Scientist: How does an antibody grip a surface where acidic and basic side chains lie among nonpolar patches, when burying a charge means stripping away its water? That is the problem at this site on a bacterial CRM domain-containing protein.

The target sequence is: MTGAQRAEFRKAANTLKPIFQIGKEDIGENLIKSVDEALTKRELIKLAVLETSSLTAKEAAAALAERTGAEMIQCIGRKFVLYRQKPEE

The starting antibody Fv is: VH: QVQLVQSGAEVKKPGASVKVSCKASGYTFTKYYMHWVRQAPGQGLEWVGWINPKSGVTFYAQKFRGRVTMTRDTSISTAYMELSRLRSDDTAVYYCARKPVGRKRYLTALDPWGRGTLVTVSS VL: QAVLTQPPSVSGAPGQRVTISCTGSSSNIGAGEDVHWYQQLPGTAPKLLIYENNKRASGVPDRFSGSKSGTSASLAITGLQAEDEADYYCQSVDSRTQEYVFGGGTQLTVL

Predicted structure:
């Protein structure tokens, strides 16, 4: 991803609302599956990390990106944005 | 083809640091997370952490936080793990292992593994 | 102290069936996390044997099989052969910490 592409994704991310919450259950298999499906459908998604999570937003973003093959675009406060290009088929 | 070639054995004194390398070939280095796992003599496997070679983002096991640093050099397809303030119980074989990429599936297995680097810490 | 519990050793005669258990908790296997298995022959690096609970890695004979239920997993080896003598490790991920976690290992002896 180029610096210009990243800047464009960060701009788009500013208007996104979180579609997933990470709380007491942290990052379980059901959340990962839902995030994977959402990335395939939307490519760019925002998540929020609740205070009940044992993970910081940076930790949650890094871990979820690793589990889904996504790229972390933005992590601000308790929210983060992931990107994954959908398959070209 | 896919190979992970690790640096040679090291002997260190307590309090020193060690930096182990893992050179990848046969695949696009930046597309696959690299993990580090250690094994003390006669003991089991212990996960140390991972690095994303594309971004440089790392994630460490709690036990090693504050003592381990993982880095990479994408120009030579090489990952590094540095462990500081060594103790005798850090004596182990240190393995790098690649996280394979599933298509749309998150895969938490490790394949392949390097042959390991023996680090001996003794006074 | 491994996060996942395996018996330290198992044994069997050639041709027999053995199983190796891997017991986790509600925060790893019980949270729905997959279990993977590695074979480590003496003096060698671990090699992926079973992934995603029950899928055989490339080149692994069908006498190796895996299963997962509840908070536990099992590796079964049928038609036991001398070359199966090795250490076997299960591995999963902890959903709370996102740490990769291993079993303590099981030494398989072929009698």
């Amino acid at each position: 991803m180029t610096g210009a592409q990243r800047a464009e994704f960060r701009k788009a991310a500013n208007t996104l609302k979180p579609i997933f919450q990470i709380g007491k259950e942290d990052i379980g298999e059901n959340l990962i599956k839902s995030v994977d499906e959402a990335l395939t459908k939307r490519e760019l998604i925002k998540l929020a990390v609740l205070e009940t999570s044992s993970l910081t937003a940076k930790e949650a973003a890094a871990a979820l990106a690793e589990r889904t093959g996504a790229e972390m675009i933005q992590c601000i406060g308790r929210k983060f944005v992931l990107y994954r290009q959908k398959p070209e088929e | 083809q896919v190979q992970l070639v690790q640096s040679g054995a090291e002997v260190k004194k307590p309090g020193a640091s060690v930096k182990v390398s893992c050179k990848a070939s046969g695949y696009t280095f930046t597309k696959y997370y690299m993990h580090w796992v250690r094994q003390a003599p006669g003991q089991g496997l212990e996960w140390v952490g991972w690095i994303n070679p594309k971004s440089g983002v790392t994630f460490y096991a709690q036990k090693f936080r504050g003592r381990v640093t993982m880095t990479r050099d994408t120009s030579i397809s090489t990952a590094y793990m540095e462990l500081s303030r060594l103790r005798s119980d850090d004596t182990a074989v240190y393995y790098c292992a690649r996280k394979p990429v599933g298509r749309k599936r998150y895969l938490t297995a490790l394949d392949p593994w390097g042959r390991g680097t023996l680090v001996t810490v003794s006074s | 102290q491994a996060v996942l519990t395996q018996p330290p050793s198992v044994s069997g005669a050639p041709g027999q069936r053995v199983t190796i258990s891997c017991t986790g908790s509600s925060s790893n296997i019980g949270a729905g996390e997959d279990v993977h298995w590695y074979q480590q022959l003496p003096g060698t690096a671990p090699k992926l044997l079973i992934y995603e609970n029950n899928k055989r890695a490339s080149g692994v004979p069908d006498r190796f099989s895996g299963s997962k239920s509840g908070t536990s997993a099992s590796l079964a080896i049928t038609g036991l052969q001398a070359e199966d003598e090795a250490d076997y490790y299960c591995q999963s991920v902890d959903s709370r910490t996102q740490e990769y976690v291993f079993g303590g290992g099981t030494q398989l002896t072929v009698l």

Colleague: Every structure and outcome here is computed by a model, and none is measured in a lab. H: and L: mark the binder's heavy and light chains, target residues have no prefix, and numbering is sequential along each chain.

Scientist: Suppose L:R96->S is introduced. What happens to binding?

Colleague: Probably little change, so arginine stays. This CDR-L3 position trades a backbone hydrogen bond to S54 for packing against D26, while H:Y106 loses its packing.

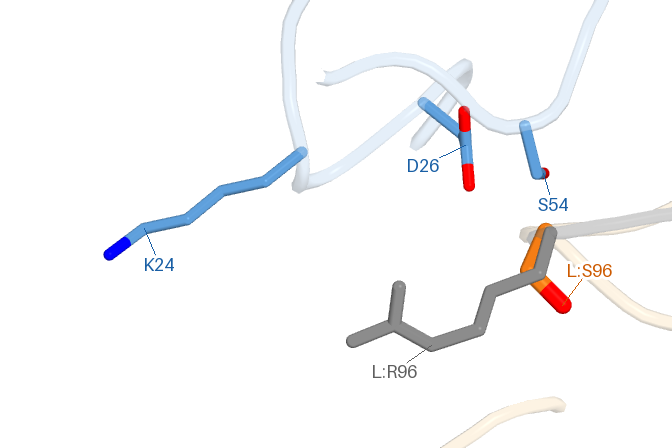
L:R96->S is shown near K24, D26 and S54, with the old side chain gray, the new one orange and target residues blue. These views use one predicted model apiece and draw its polar contacts as dashes; only those that persist from model to model count as bonds in the text.

Scientist: Does H:H35->Q reduce binding?

Colleague: No, predicted binding holds, and histidine stays. Either side chain in CDR-H1 only grazes E66.

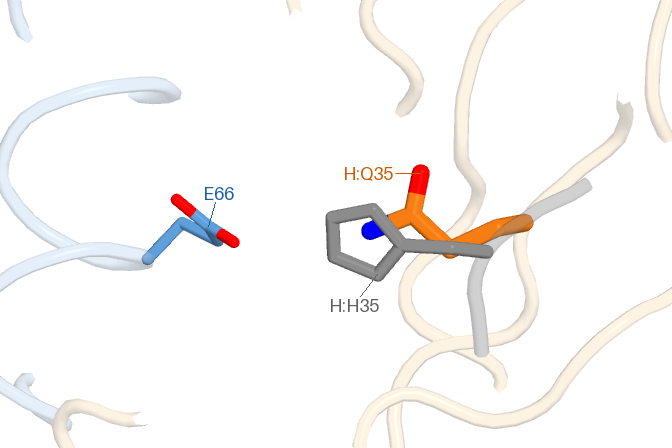
H:H35->Q is shown beside E66.

Scientist: Would H:F59->R be a step backward?

Colleague: Yes, predicted binding worsens, so it is dropped. The CDR-H2 phenylalanine rests against E59, whereas arginine lies against A62 and A63. Those helical alanines presumably offer little to compensate a charge.

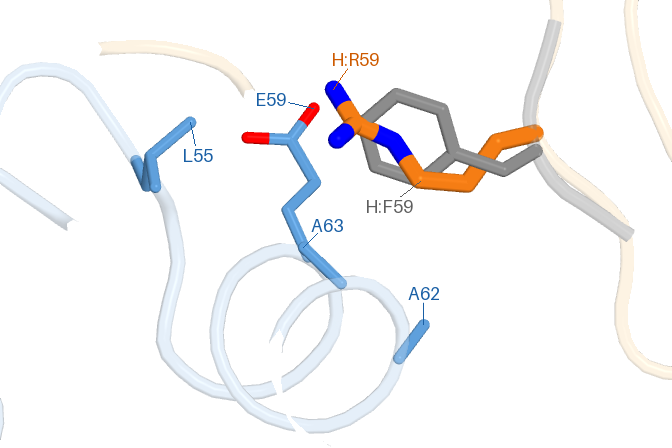
H:F59->R is shown with L55, E59, A62 and A63.

Scientist: Gain, loss or no change from L:E33->Q?

Colleague: A predicted gain, making this the best design so far. The CDR-L1 glutamate forms a salt bridge with R67 but sits near the acidic E29. Glutamine hydrogen-bonds to R67 and the I27 backbone, so it probably relieves repulsion while keeping a polar partner for R67.

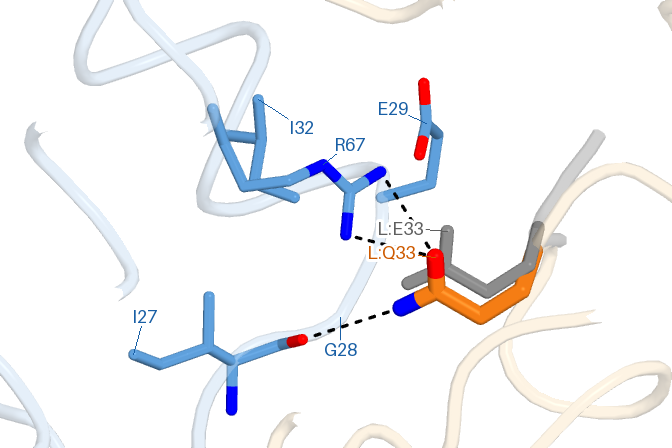
L:E33->Q is shown with I27, E29 and R67.

Scientist: What would you expect H:V57->T to do to binding?

Colleague: Probably strengthen it, and it is carried forward. Both residues merely brush A62 from CDR-H2, so the contacts don't explain the gain.

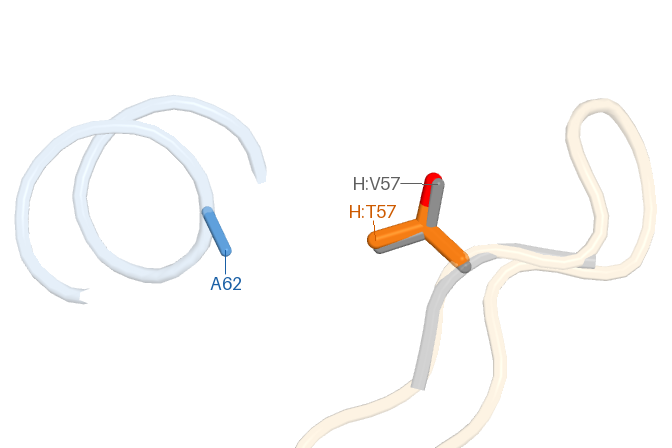
H:V57->T is shown beside A62.

Scientist: Does the L:T97->W variant retain, exceed or fall short of the binding of the best design so far?

Colleague: It is predicted to fall short, so threonine stays. Both residues make only marginal contact with L55. Neighbouring L:Q98 loses its packing there, suggesting that the bulky ring disturbs CDR-L3.

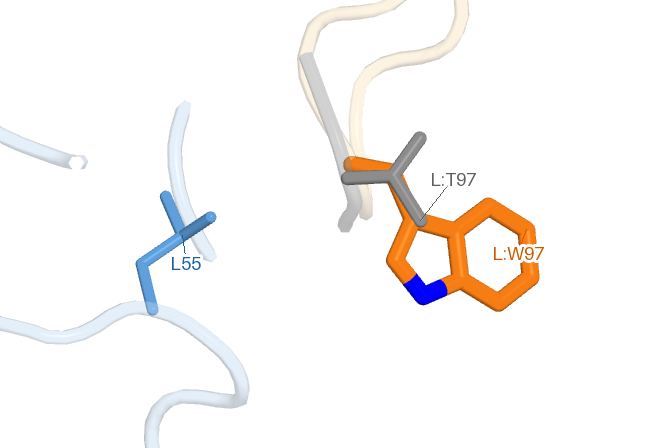
L:T97->W is shown beside L55.

Scientist: Suppose H:L107->S, H:T108->S, L:K55->Q and L:Y100->R go in together. What happens?

Colleague: Binding likely improves, and all four are kept. In CDR-L3, tyrosine's hydrogen bond and packing with E66 become an arginine salt bridge. In CDR-H3, H:S107 now skims R67, and H:S108 packs against it as threonine does. L:55, in CDR-L2, makes no lasting contact either way. Elsewhere, H:R105 gains a salt bridge with D36, although H:K99 loses a hydrogen bond to the E66 backbone. The new charge pairs may help, but no single mutation can take the credit.

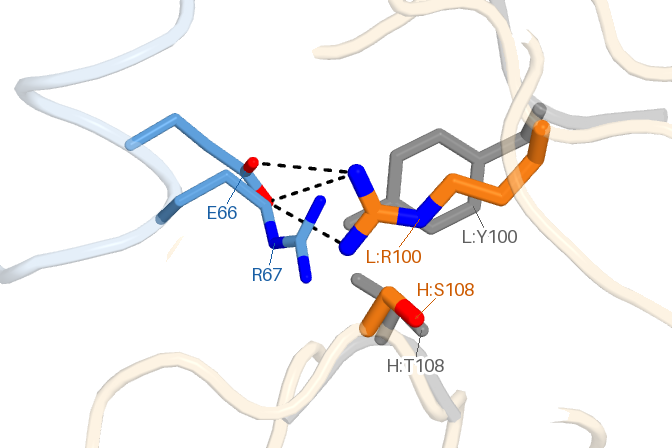
L:Y100->R and H:T108->S are shown with E66 and R67.

Scientist: Does L:Q33->E reduce binding?

Colleague: Yes, the model says it does, so glutamine stays. The reversal restores the R67 salt bridge, but loses the bond to the I27 backbone and returns a negative charge near E29. Apparently the bridge does not repay those costs.

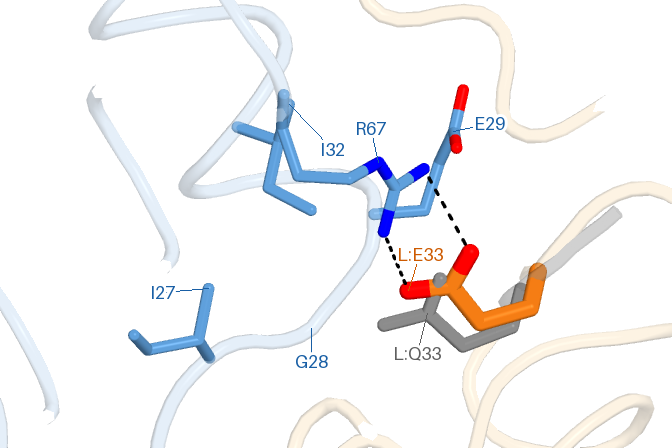
L:Q33->E is shown with I27, E29 and R67.

Scientist: Would H:S107->I be a step backward?

Colleague: No, the prediction is more like standing still, and serine stays. Both residues hardly reach R67. The bridge from H:R105 to D36 disappears, which suggests it is dispensable.

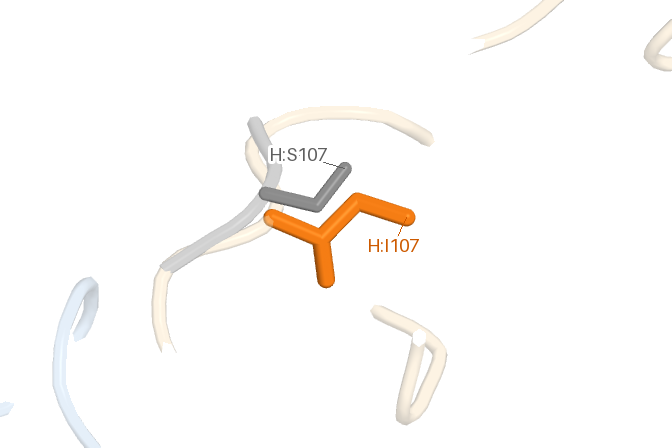
H:S107->I is shown with no target residue close enough to draw.

Scientist: Gain, loss or no change from L:R96->F?

Colleague: No predicted change, so arginine stays. Phenylalanine keeps the packing against D26 and adds E25, but loses the backbone bond to S54. With serine also accepted, this position looks permissive.

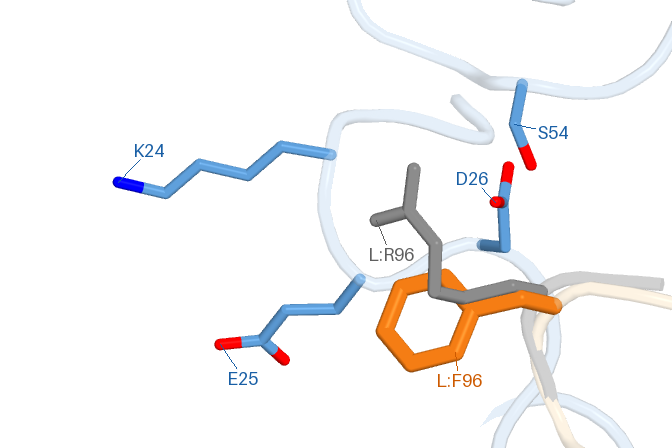
L:R96->F is shown with E25, D26 and S54.

Scientist: What would you expect from H:W50->K, H:K104->T, H:R105->W and L:Q33->W together?

Colleague: Probably much weaker binding, so none is kept. Beforehand, H:W50 in CDR-H2 lies against A62 and E66. In CDR-H3, H:K104 grazes E29, and H:R105 pairs with D36 and touches R84, while L:Q33 bonds to I27 and R67. The variant cannot be placed reliably on the target, so its contacts are unknown and no one mutation can be blamed.

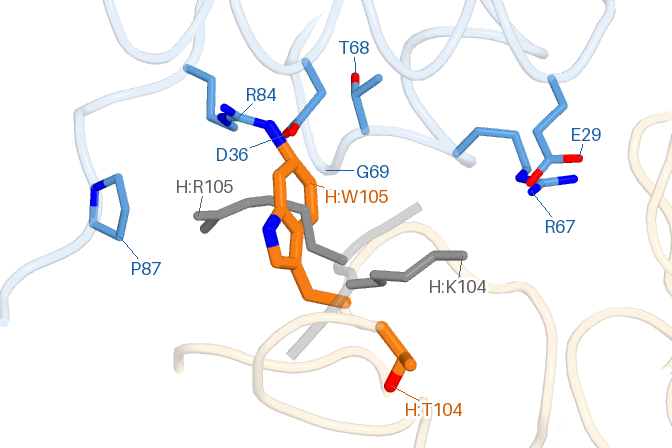
H:R105->W and H:K104->T are shown with E29, D36, R67 and R84.

Scientist: Does the L:G32->E variant match, exceed or fall short of the best design so far?

Colleague: It matches it in predicted binding, and glycine stays. Glycine scarcely meets E29, while glutamate packs against and hydrogen-bonds to N30. These added CDR-L1 contacts bring no evident benefit.

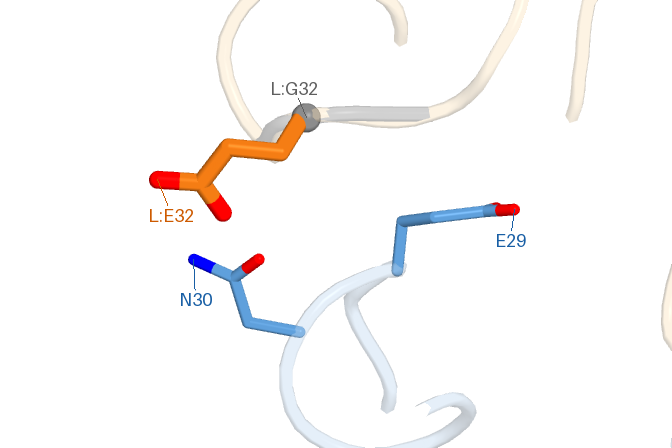
L:G32->E is shown with E29 and N30.

Scientist: Suppose H:Y33->L is introduced. What happens?

Colleague: Binding probably weakens greatly, so tyrosine stays. Leucine still packs against E66, but its CDR-H1 neighbour H:H35 loses a hydrogen bond to that glutamate. The flat ring may hold E66 in position in a way that a branched side chain cannot.

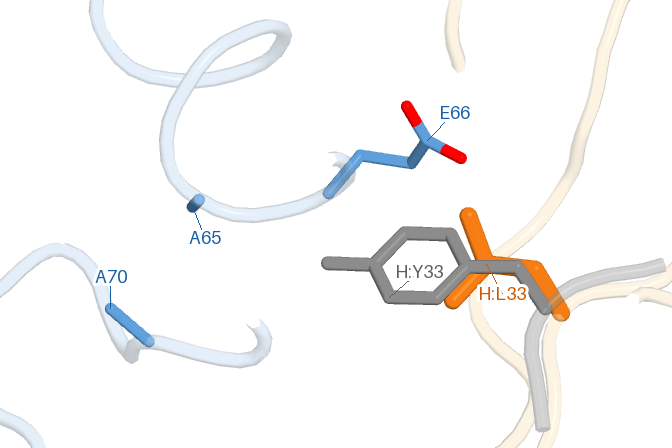
H:Y33->L is shown with A65, E66 and A70.

Scientist: Does L:Q33->Y reduce binding?

Colleague: No, modelled binding holds, and glutamine stays. Tyrosine keeps the bond to the I27 backbone and replaces the R67 hydrogen bond with packing across I27, G28, E29, I32 and R67. Unlike glutamate, both residues are neutral and can donate a hydrogen bond, which may be what matters.

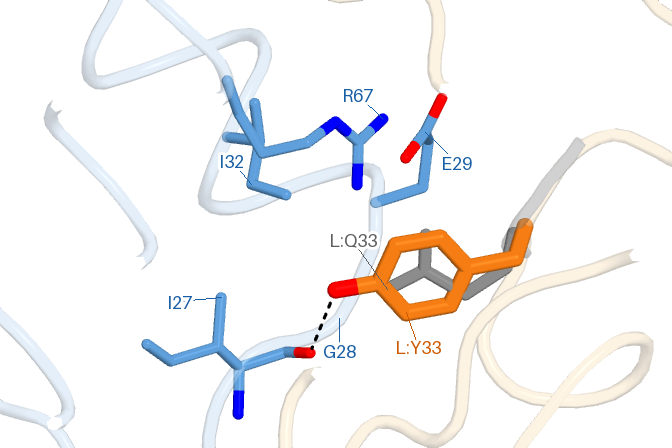
L:Q33->Y is shown with I27, G28, E29, I32 and R67.

Scientist: Would L:Q98->V be a step backward?

Colleague: No, predicted binding stands still, and glutamine stays. Valine loses the hydrogen bond to the I27 backbone but keeps the packing against I27 and A63 and adds L55. Nonpolar contact plausibly compensates at this CDR-L3 position.

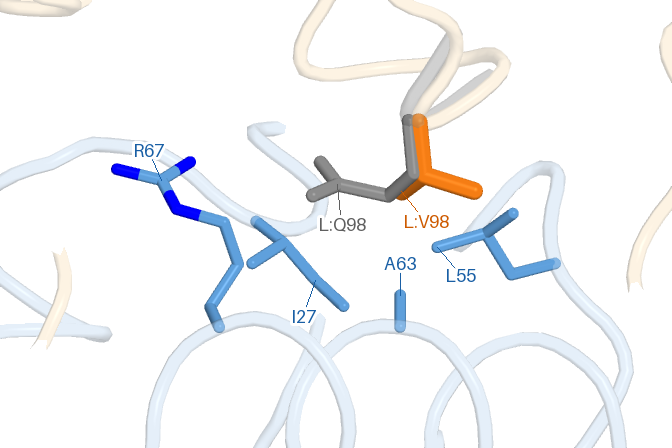
L:Q98->V is shown with I27, L55 and A63.

Scientist: Gain, loss or no change from L:Q98->Y?

Colleague: A large predicted loss, so it is dropped. Tyrosine keeps glutamine's contacts and adds L55. However, H:F59 loses its packing against E59 and A62, and framework residue H:R65 loses its salt bridge with E59. Since the smaller valine is tolerated, the ring may be too big, levering the heavy chain away.

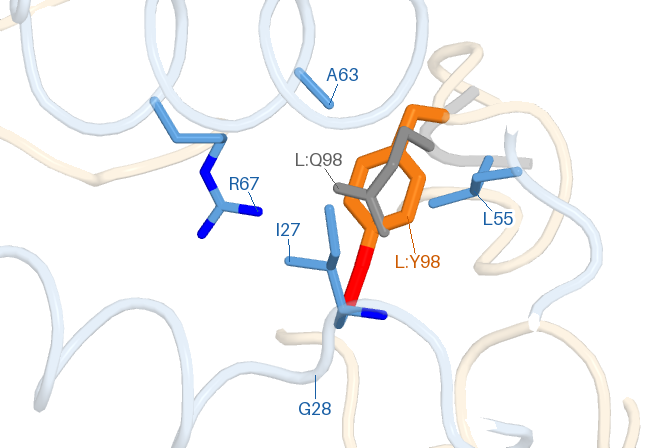
L:Q98->Y is shown with I27, L55, A63 and R67.

Scientist: What would you expect H:K99->A, L:R96->S, L:T97->Y and L:R100->K together to do to binding?

Colleague: Probably weaken it greatly, so none is kept. Alanine removes the CDR-H3 lysine's packing against E66. L:S96 gives up its hold on D26 and S54, L:Y97 packs against S54 instead of brushing L55, and L:K100 preserves the E66 salt bridge. H:H35 also loses its bond to E66. A looser grip on that glutamate is a plausible cause, but the mutations are not separated here.

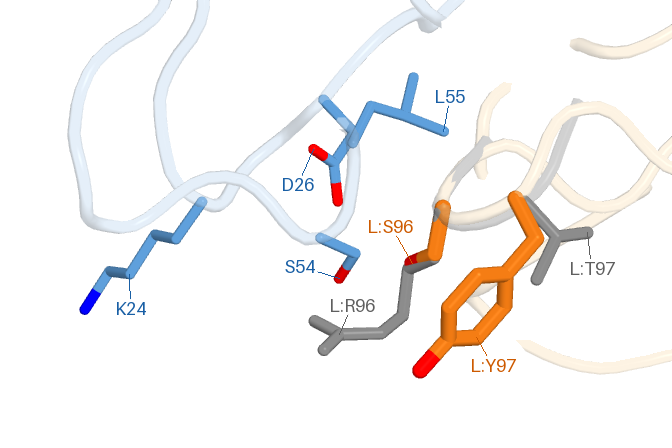
L:R96->S and L:T97->Y are shown with D26, S54 and L55.

Scientist: Which design is best overall?

Colleague: The one carrying L:E33->Q, H:V57->T, H:L107->S, H:T108->S, L:K55->Q and L:Y100->R. It is predicted to bind far better than the start, and its interface is modelled with confidence.

Its sequence is: VH: QVQLVQSGAEVKKPGASVKVSCKASGYTFTKYYMHWVRQAPGQGLEWVGWINPKSGTTFYAQKFRGRVTMTRDTSISTAYMELSRLRSDDTAVYYCARKPVGRKRYSSALDPWGRGTLVTVSS VL: QAVLTQPPSVSGAPGQRVTISCTGSSSNIGAGQDVHWYQQLPGTAPKLLIYENNQRASGVPDRFSGSKSGTSASLAITGLQAEDEADYYCQSVDSRTQERVFGGGTQLTVL

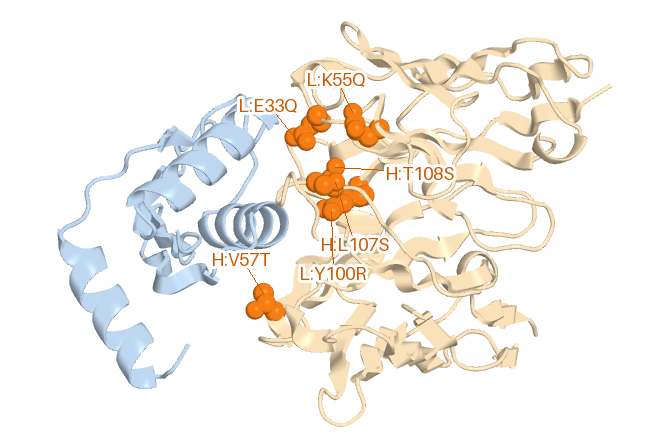
The whole final complex is shown with the target pale blue, the binder pale orange and side chains that differ from the start as orange spheres.

Scientist: So what does this target want from a binder?

Colleague: The predictions favor surrounding the helical E66 with aromatic packing from H:Y33 and H:W50, packing from H:K99, a hydrogen bond from H:H35 and a positive charge at L:100. The evidence is clearest for H:Y33, while H:35 also accepts glutamine. Nearby, they favor phenylalanine over arginine at H:59 and, for unclear reasons, threonine over valine at H:57. H:Y106 covers the helix around I32, and H:K54 and H:R65 pair with E71 and E59, though no variant tests these residues directly.

At the I27 loop, they favor a neutral hydrogen-bond donor at L:33, such as glutamine or tyrosine, and a modest side chain at L:98, such as glutamine or valine. L:96, L:32 and H:107 tolerate the changes tried. The predictions argue against an acid at L:33, large rings at L:97 or L:98, and leucine in place of H:Y33. Extra contacts alone do not raise predicted binding, so judge each mutation by the charges around it and by what it displaces elsewhere.